# Side-chain swaps in a minibinder against an Arc-like DNA binding domain-containing protein

The binder covers a largely helical surface toward the C-terminal end of the target, an Arc-like DNA binding domain-containing protein from Anaerotruncus (the sequence may represent one domain). Aliphatic and aromatic side chains run along this surface, bordered by charged and polar ones.

Target sequence: MNKDNEKHFGLRVDGNILAKFRYVCGYAGRSANSQIIQLMLKFIAEYEKEHGKLKDTMERMKLESELKNIQKFFASPEGQTEFEEWKA

Starting binder, 91 residues: PSARELMFQLREALMNDDMDEAIKIRDQLMELVKENPDILLNVDKYTPGEGAILAMLAKNMYGDSPKAKEIIERALKMMSPDQREILSDLQ

In silico complex, binder last:
């Protein structure tokens, strides 16, 4: 069985903007959902072109969370006292 | 660079909020530790801060195995209760 990694994203947007967006999507022969996905992919691609490929979102988030805990450790009063010993 | 030099550089990257650099250095540390597992076995010969980094690496490398638990427990023994609370997710 293939597990689906689809997630939901809720968007609160002005109704007139949404109506215009849906009209343009229909003119282009695309669903609004499909067009939003394409815009997201384009945005991500431009970022990656400049900054390099991103790691898996889940892997990156977990790694950042772990590193933020290490950051908190070093930022604590005891962590800063220890750092002065490293500098010596 | 040595493990201690990389751990010092990792601290500097984190204190500068440079998460991209911190991840690069963490990856370098992972490779060094894979080539020299004795670094983790000697975790209690490092400072508490270095021990925190090594405990994170041990969990990354060995998961919830008894080997990772032992290394993490030895690192946590070097720390105050407040320091252990910051790292509670490692247990």
């Amino acid at each position: 069985m293939n597990k689906d990694n689809e997630k939901h994203f809720g968007l609160r947007v002005d109704g007139n903007i949404l109506a215009k967006f849906r009209y343009v999507c229909g003119y282009a022969g695309r669903s609004a959902n499909s067009q939003i996905i394409q815009l997201m992919l384009k945005f991500i691609a431009e970022y990656e072109k400049e900054h390099g490929k991103l790691k898996d979102t889940m892997e990156r988030m977990k790694l950042e969370s772990e590193l933020k805990n290490i950051q908190k450790f070093f930022a604590s009063p005891e962590g800063q006292t220890e750092f002065e010993e490293w500098k010596a | 660079p040595s493990a201690r030099e990389l751990m010092f550089q990792l601290r500097e990257a984190l204190m500068n909020d440079d998460m991209d650099e911190a991840i690069k250095i963490r990856d370098q540390l992972m490779e060094l530790v894979k080539e020299n597992p004795d670094i983790l076995l000697n975790v209690d010969k490092y400072t508490p801060g270095e021990g925190a980094i090594l405990a994170m690496l041990a969990k990354n490398m060995y998961g919830d195995s008894p080997k990772a638990k032992e290394i993490i427990e030895r690192a946590l023994k070097m720390m105050s209760p407040d320091q252990r609370e910051i790292l509670s997710d490692l247990q």

The structures and binding effects described here may be plausible, but all are computed and none is measured.

In the starting complex, binder helix 1 lies against the target's Gln71, Phe74, Phe83 and Trp86, and helix 2 meets its Arg60, Leu63 and Leu67. Helix 4 spans the target from Glu66 to Trp86, while helix 6 sits beside its Phe73. Each candidate is built on the best design so far and compared with it. All swaps are in the binder.

## Asp20 to Glu

Swapping Asp20 to Glu in helix 2 is predicted to be neutral. Both acids form a salt bridge with the target's Arg60, whose flexible side chain presumably accommodates the extra methylene. The starting design is retained.

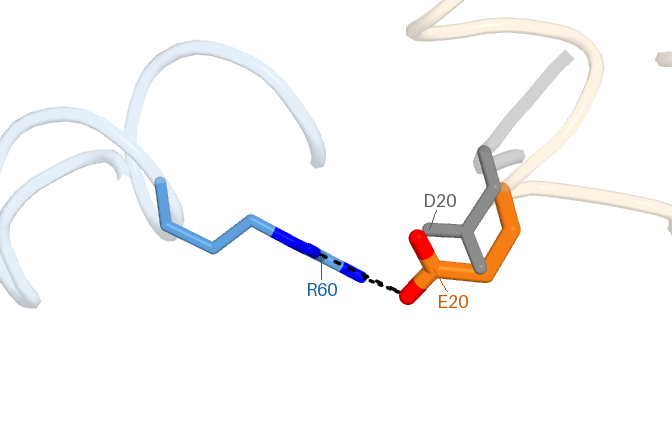
Asp20 to Glu beside target Arg60, with the old side chain gray, the new one orange and target residues blue. The close-ups each come from a single predicted structure, whose polar contacts are dashed; the text counts only contacts that most of the models share.

## Met19 to Asn

With Met19 to Asn, also in helix 2, predicted affinity holds steady. Methionine rests against the target's Glu64 and Leu67, whereas the shorter, polar asparagine only grazes its Arg60. New contacts from binder Met7 and Glu50 to target Trp86 may compensate, or the methionine may contribute little. The swap is not kept.

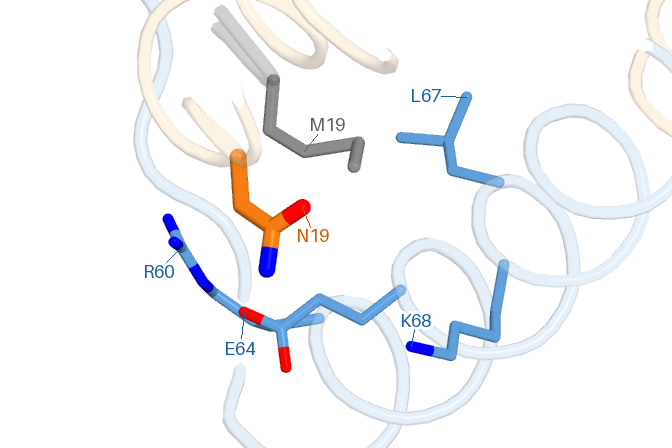
Met19 to Asn, with target Arg60, Glu64, Leu67 and Lys68.

## Gln83 to Met

Changing Gln83 to Met in helix 6 leaves predicted affinity essentially unchanged. The new side chain stays against the target's Phe73 and trades a contact with its Glu78 for one with Ser76. Greater hydrophobicity beside the ring brings no evident gain, and glutamine stays.

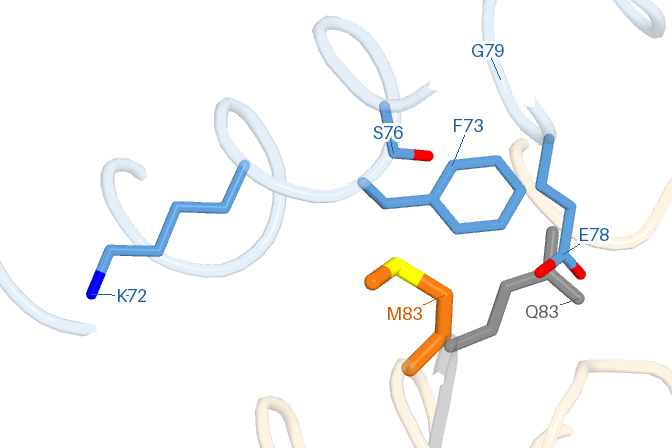
Gln83 to Met, with target Lys72, Phe73, Ser76, Glu78 and Gly79.

## Phe8 to Val

The candidate carrying Phe8 to Val performs on a par with the starting design in silico. From helix 1, phenylalanine reaches both Phe83 and Trp86 of the target, while valine reaches only Trp86. An aromatic ring thus appears dispensable here, but the swap is not adopted.

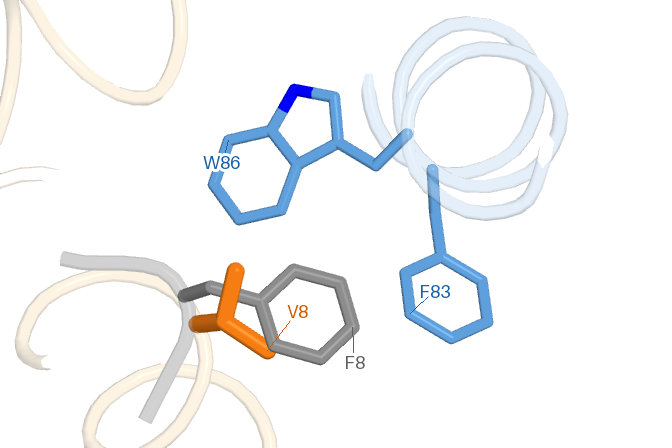
Phe8 to Val, with target Phe83 and Trp86.

## Met7 to Glu and Asp89 to Lys

Together, Met7 to Glu in helix 1 and Asp89 to Lys in helix 6 are predicted to be neutral. Either residue at position 7 only brushes the target's Trp86. Lysine gives up the aspartate's hydrogen bond to target Asn69, a peripheral interaction that water could plausibly replace. Neither swap is carried forward.

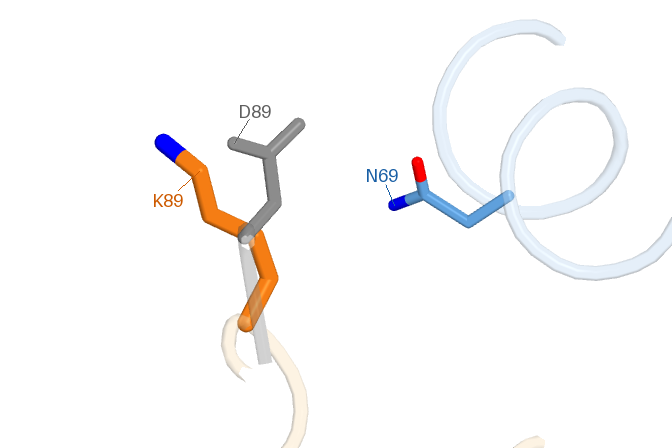
Asp89 to Lys, with target Asn69.

## Ile23 to Thr

Predicted affinity falls when Ile23 is swapped to Thr in helix 2. Isoleucine lies against the target's Arg60 and Leu63, but threonine retains only Leu63. Nearby, binder Asp20 loses its salt bridge and Met19 its contact with target Glu64. The smaller, more polar side chain probably loosens this end of the interface, so isoleucine remains.

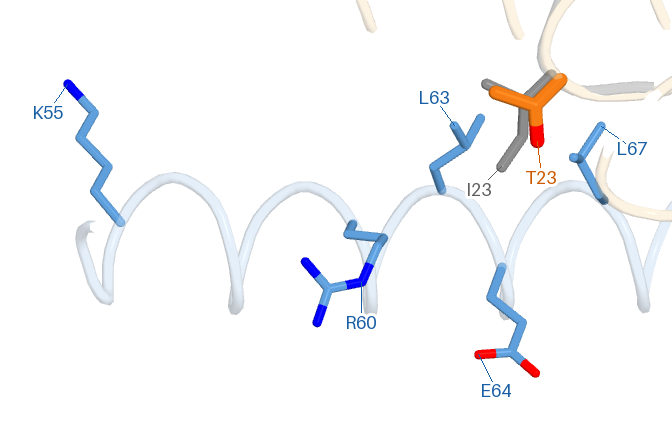
Ile23 to Thr, with target Lys55, Arg60, Leu63, Glu64 and Leu67.

## Phe8 to Leu

Swapping Phe8 to Leu makes no appreciable difference to predicted affinity. Leucine preserves the contacts with the target's Phe83 and Trp86, which suggests that an aliphatic group can stand in for the ring. The starting design remains the best design so far.

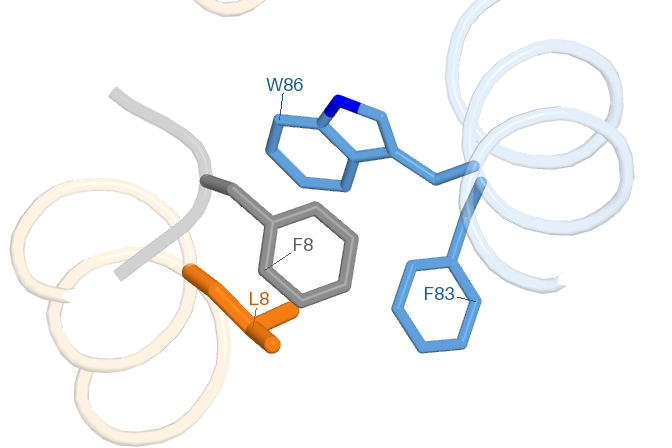
Phe8 to Leu, with target Phe83 and Trp86.

## Met15 to Leu and Pro48 to Lys

The combination of Met15 to Leu in helix 1 and Pro48 to Lys in helix 4 matches the starting design in silico. Leucine keeps the target's Phe74 and exchanges its Gln71 for Ala75. Lysine, like proline, touches target Glu82 and adds a backbone hydrogen bond, but forms no salt bridge. Elsewhere, binder Asp82 comes close to the like-charged target Glu78. Gains and losses may cancel, and both swaps are set aside.

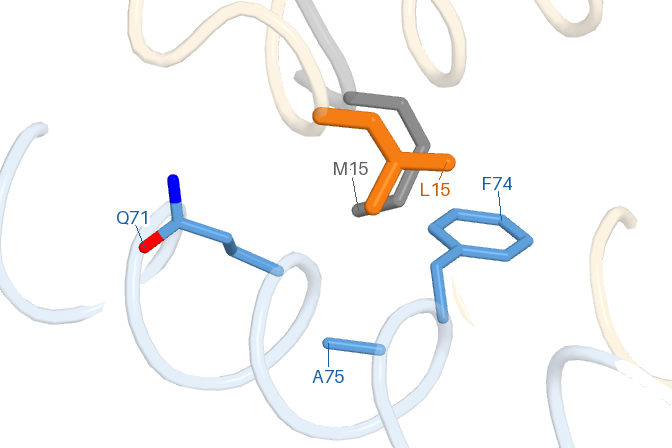
Met15 to Leu, with target Gln71, Phe74 and Ala75.

## Glu50 to Gln

With Glu50 to Gln in helix 4, predicted affinity rises. Both side chains lie against the target's Trp86, so the main difference is charge. A neutral amide is probably cheaper to shield from water beside the indole ring than a carboxylate. Binder Met7 also settles against Trp86, and Leu14 gains a contact with target Phe74. This candidate becomes the best design so far.

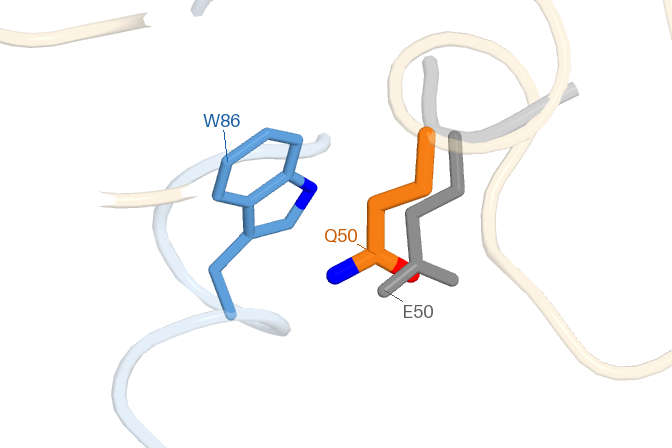
Glu50 to Gln, with target Trp86.

## Asn60 to Gln

On the Gln50 background, Asn60 to Gln in helix 4 is predicted to be neutral. Either amide forms a hydrogen bond with the target's Glu66, so the added length seems to matter little. Asparagine is retained.

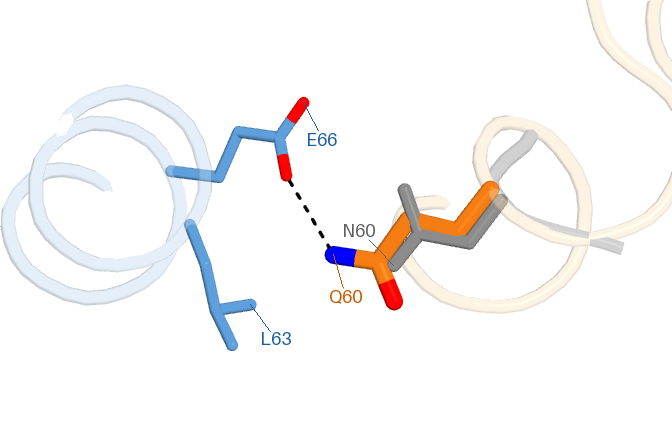
Asn60 to Gln, with target Leu63 and Glu66.

## Gln50 to Arg

The Gln50 to Arg candidate underperforms in silico. Arginine still lies against the target's Trp86, but binder Phe8 and Arg11 lose their contacts with that residue, and Thr47 loses a hydrogen bond to it. Although arginine often stacks well on tryptophan, its bulk and charge appear to disturb the surrounding side chains here. Gln50 stays.

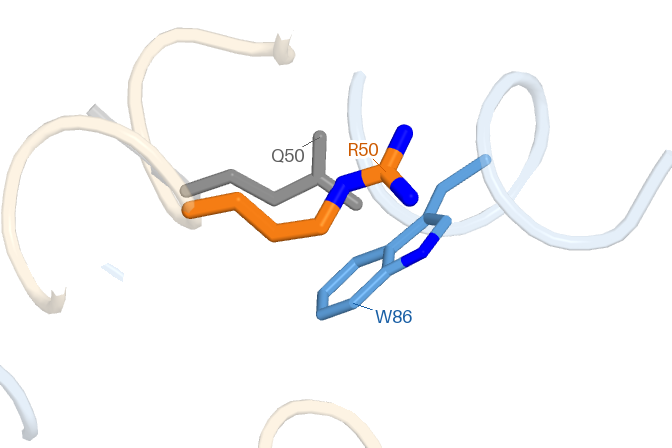
Gln50 to Arg, with target Trp86.

## Phe8 to Met and Leu87 to Val

Made together, Phe8 to Met and Leu87 to Val are predicted to be beneficial. Flexible methionine maintains the contacts with the target's Phe83 and Trp86. In helix 6, valine only skims the target's Asn69, Ile70 and Phe73, whereas leucine sat against Phe73, and binder Asp89 regains its hydrogen bond to Asn69. These contacts do not clearly explain the gain, and neither swap can be credited alone. Both join Gln50 in the best design so far.

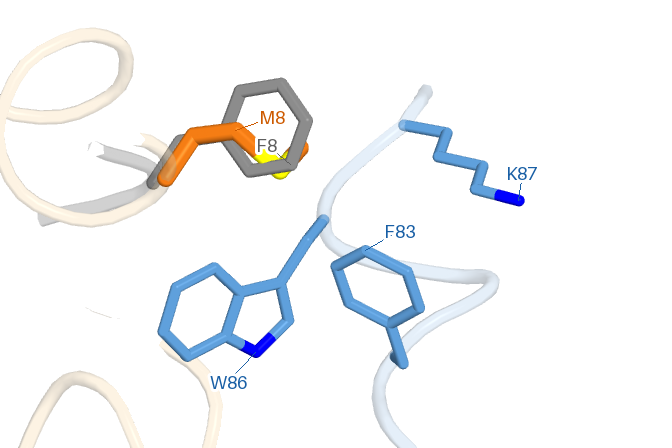
Phe8 to Met, with target Phe83, Trp86 and Lys87.

## Glu12 to Gln

Predicted affinity stays level after Glu12 to Gln in helix 1. Neither residue makes a lasting contact with the target, so removing this charge probably has little bearing on the interface. The swap is dropped.

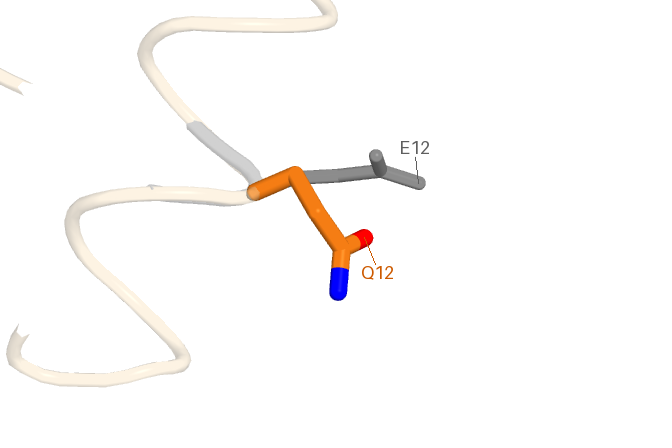
Glu12 to Gln, with no target residue close enough to be drawn.

## Gln50 to Asp

Swapping Gln50 to Asp is predicted to be strongly deleterious. The short aspartate scarcely reaches the target's Trp86, and binder Met7 and Arg11 also lose hold of that ring. Aspartate restores the negative charge of the original glutamate without its reach, a combination that likely leaves the tryptophan poorly covered. Glutamine is again retained.

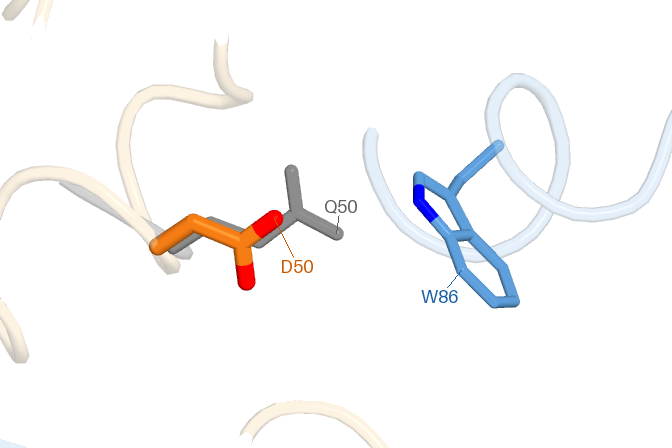
Gln50 to Asp, with target Trp86.

## Met8 to Leu and Met79 to Leu

When Met8 to Leu is paired with Met79 to Leu, predicted affinity falls. Leu8 keeps the target's Phe83 and Trp86, and Leu79, in the loop before helix 6, keeps its Phe73. However, binder Pro48 and Ala52 slip off Phe73, and Ser80 loses its hydrogen bond to target Glu78. These losses suggest that a branched side chain fits poorly at position 79, though the swaps are not separated on this background. Both methionines stay.

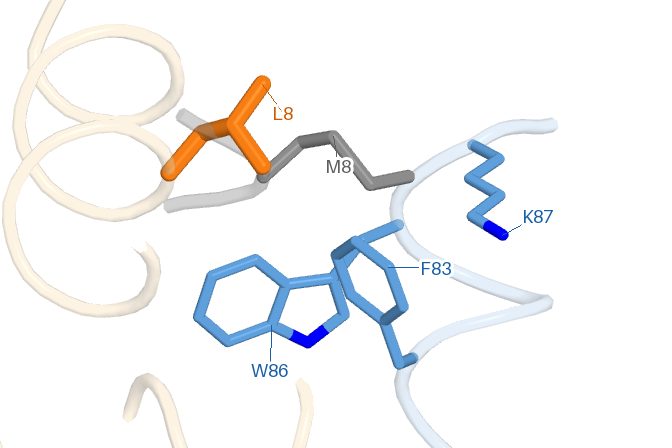
Met8 to Leu, with target Phe83, Trp86 and Lys87.

## Asp20 to Ile

The Asp20 to Ile candidate performs about as well in silico as the best design so far. Isoleucine makes no stable target contact, the salt bridge to target Arg60 disappears, and binder Ile23 also loses touch with that arginine. The ion pair therefore seems to add little, as is common for exposed charges. The swap is not taken forward.

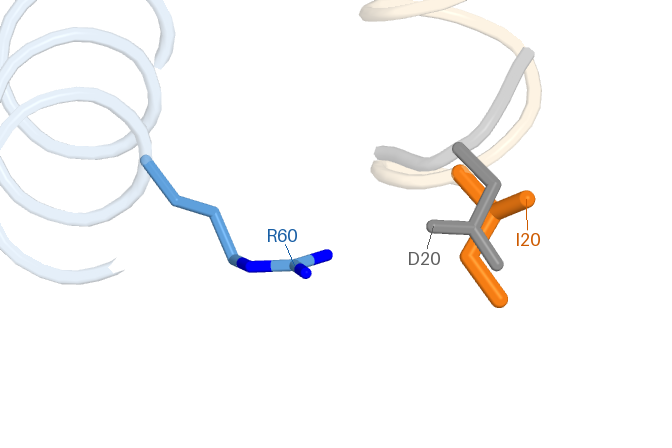
Asp20 to Ile, with target Arg60.

## Met19 to Ala and Met79 to Asn

The pair Met19 to Ala and Met79 to Asn is predicted to be deleterious. Alanine gives up the target's Glu64, Leu67 and Lys68 and only grazes its Arg60. Asn79 leaves target Phe73, as do binder Pro48 and Ala52. Since asparagine at position 19 is tolerated in the starting design, uncovering Phe73 is the likelier cause, although this candidate cannot establish it. Neither swap is kept.

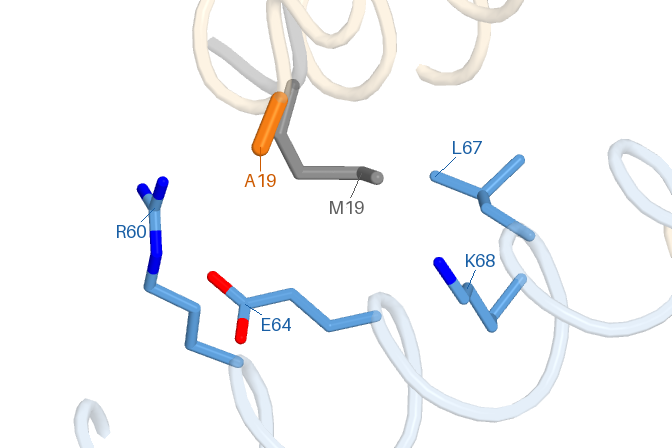
Met19 to Ala, with target Arg60, Glu64, Leu67 and Lys68.

## Arg11 to Val

With Arg11 to Val in helix 1, the candidate outperforms the best design so far in silico. Valine touches the same target residues as arginine: Phe74, Phe83 and Trp86. A compact hydrocarbon plausibly suits this aromatic cluster better than a long side chain whose charge needs solvation. Binder Ile53 also gains a contact with target Ile70, while a few contacts from Leu14 and Thr47 are lost. The swap is kept.

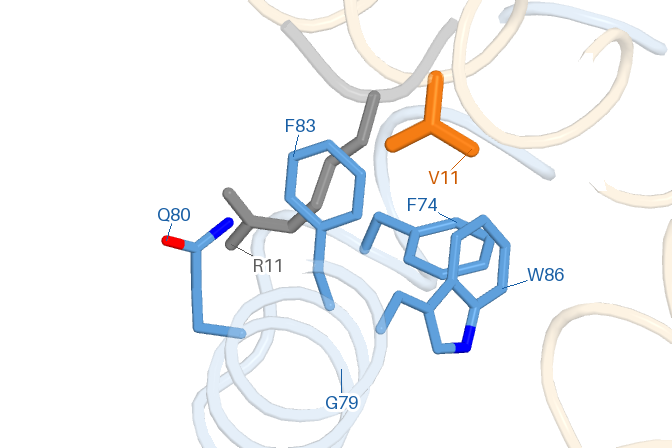
Arg11 to Val, with target Phe74, Gly79, Gln80, Phe83 and Trp86.

## The resulting design

The best design overall combines Phe8 to Met, Arg11 to Val, Glu50 to Gln and Leu87 to Val. It outperforms the starting design in silico by a wide margin, and its interface is predicted with confidence.

Final sequence: PSARELMMQLVEALMNDDMDEAIKIRDQLMELVKENPDILLNVDKYTPGQGAILAMLAKNMYGDSPKAKEIIERALKMMSPDQREIVSDLQ

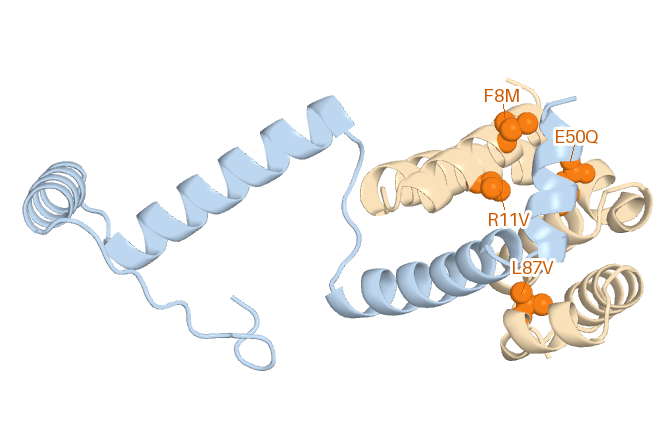
The whole final complex, with the target pale blue, the binder pale orange and side chains that differ from the start as orange spheres.

## What this target wants from a binder

The predictions favor uncharged side chains around the target's Phe74, Phe83 and Trp86. Binder position 11 does better with valine than arginine, and position 50 does best with glutamine among the residues tried. Position 8 accepts several hydrophobic side chains, with methionine favored in combination with Val87.

Along the rest of the hydrophobic strip, the models place binder Leu14, Met15, Ile53 and Met56 over the target's Leu67, Ile70 and Phe74, though most of these binder positions are untested. The predictions favor isoleucine over threonine at position 23, beside target Leu63. They also support keeping Met79 against target Phe73, on evidence from paired swaps only.

Polar contacts at the rim, made by binder positions 20, 60 and 89, tolerate the changes tried without a predicted gain. The features to avoid are a charge at position 50, especially aspartate, a small polar residue at position 23, and probably any swap that draws the binder away from Phe73.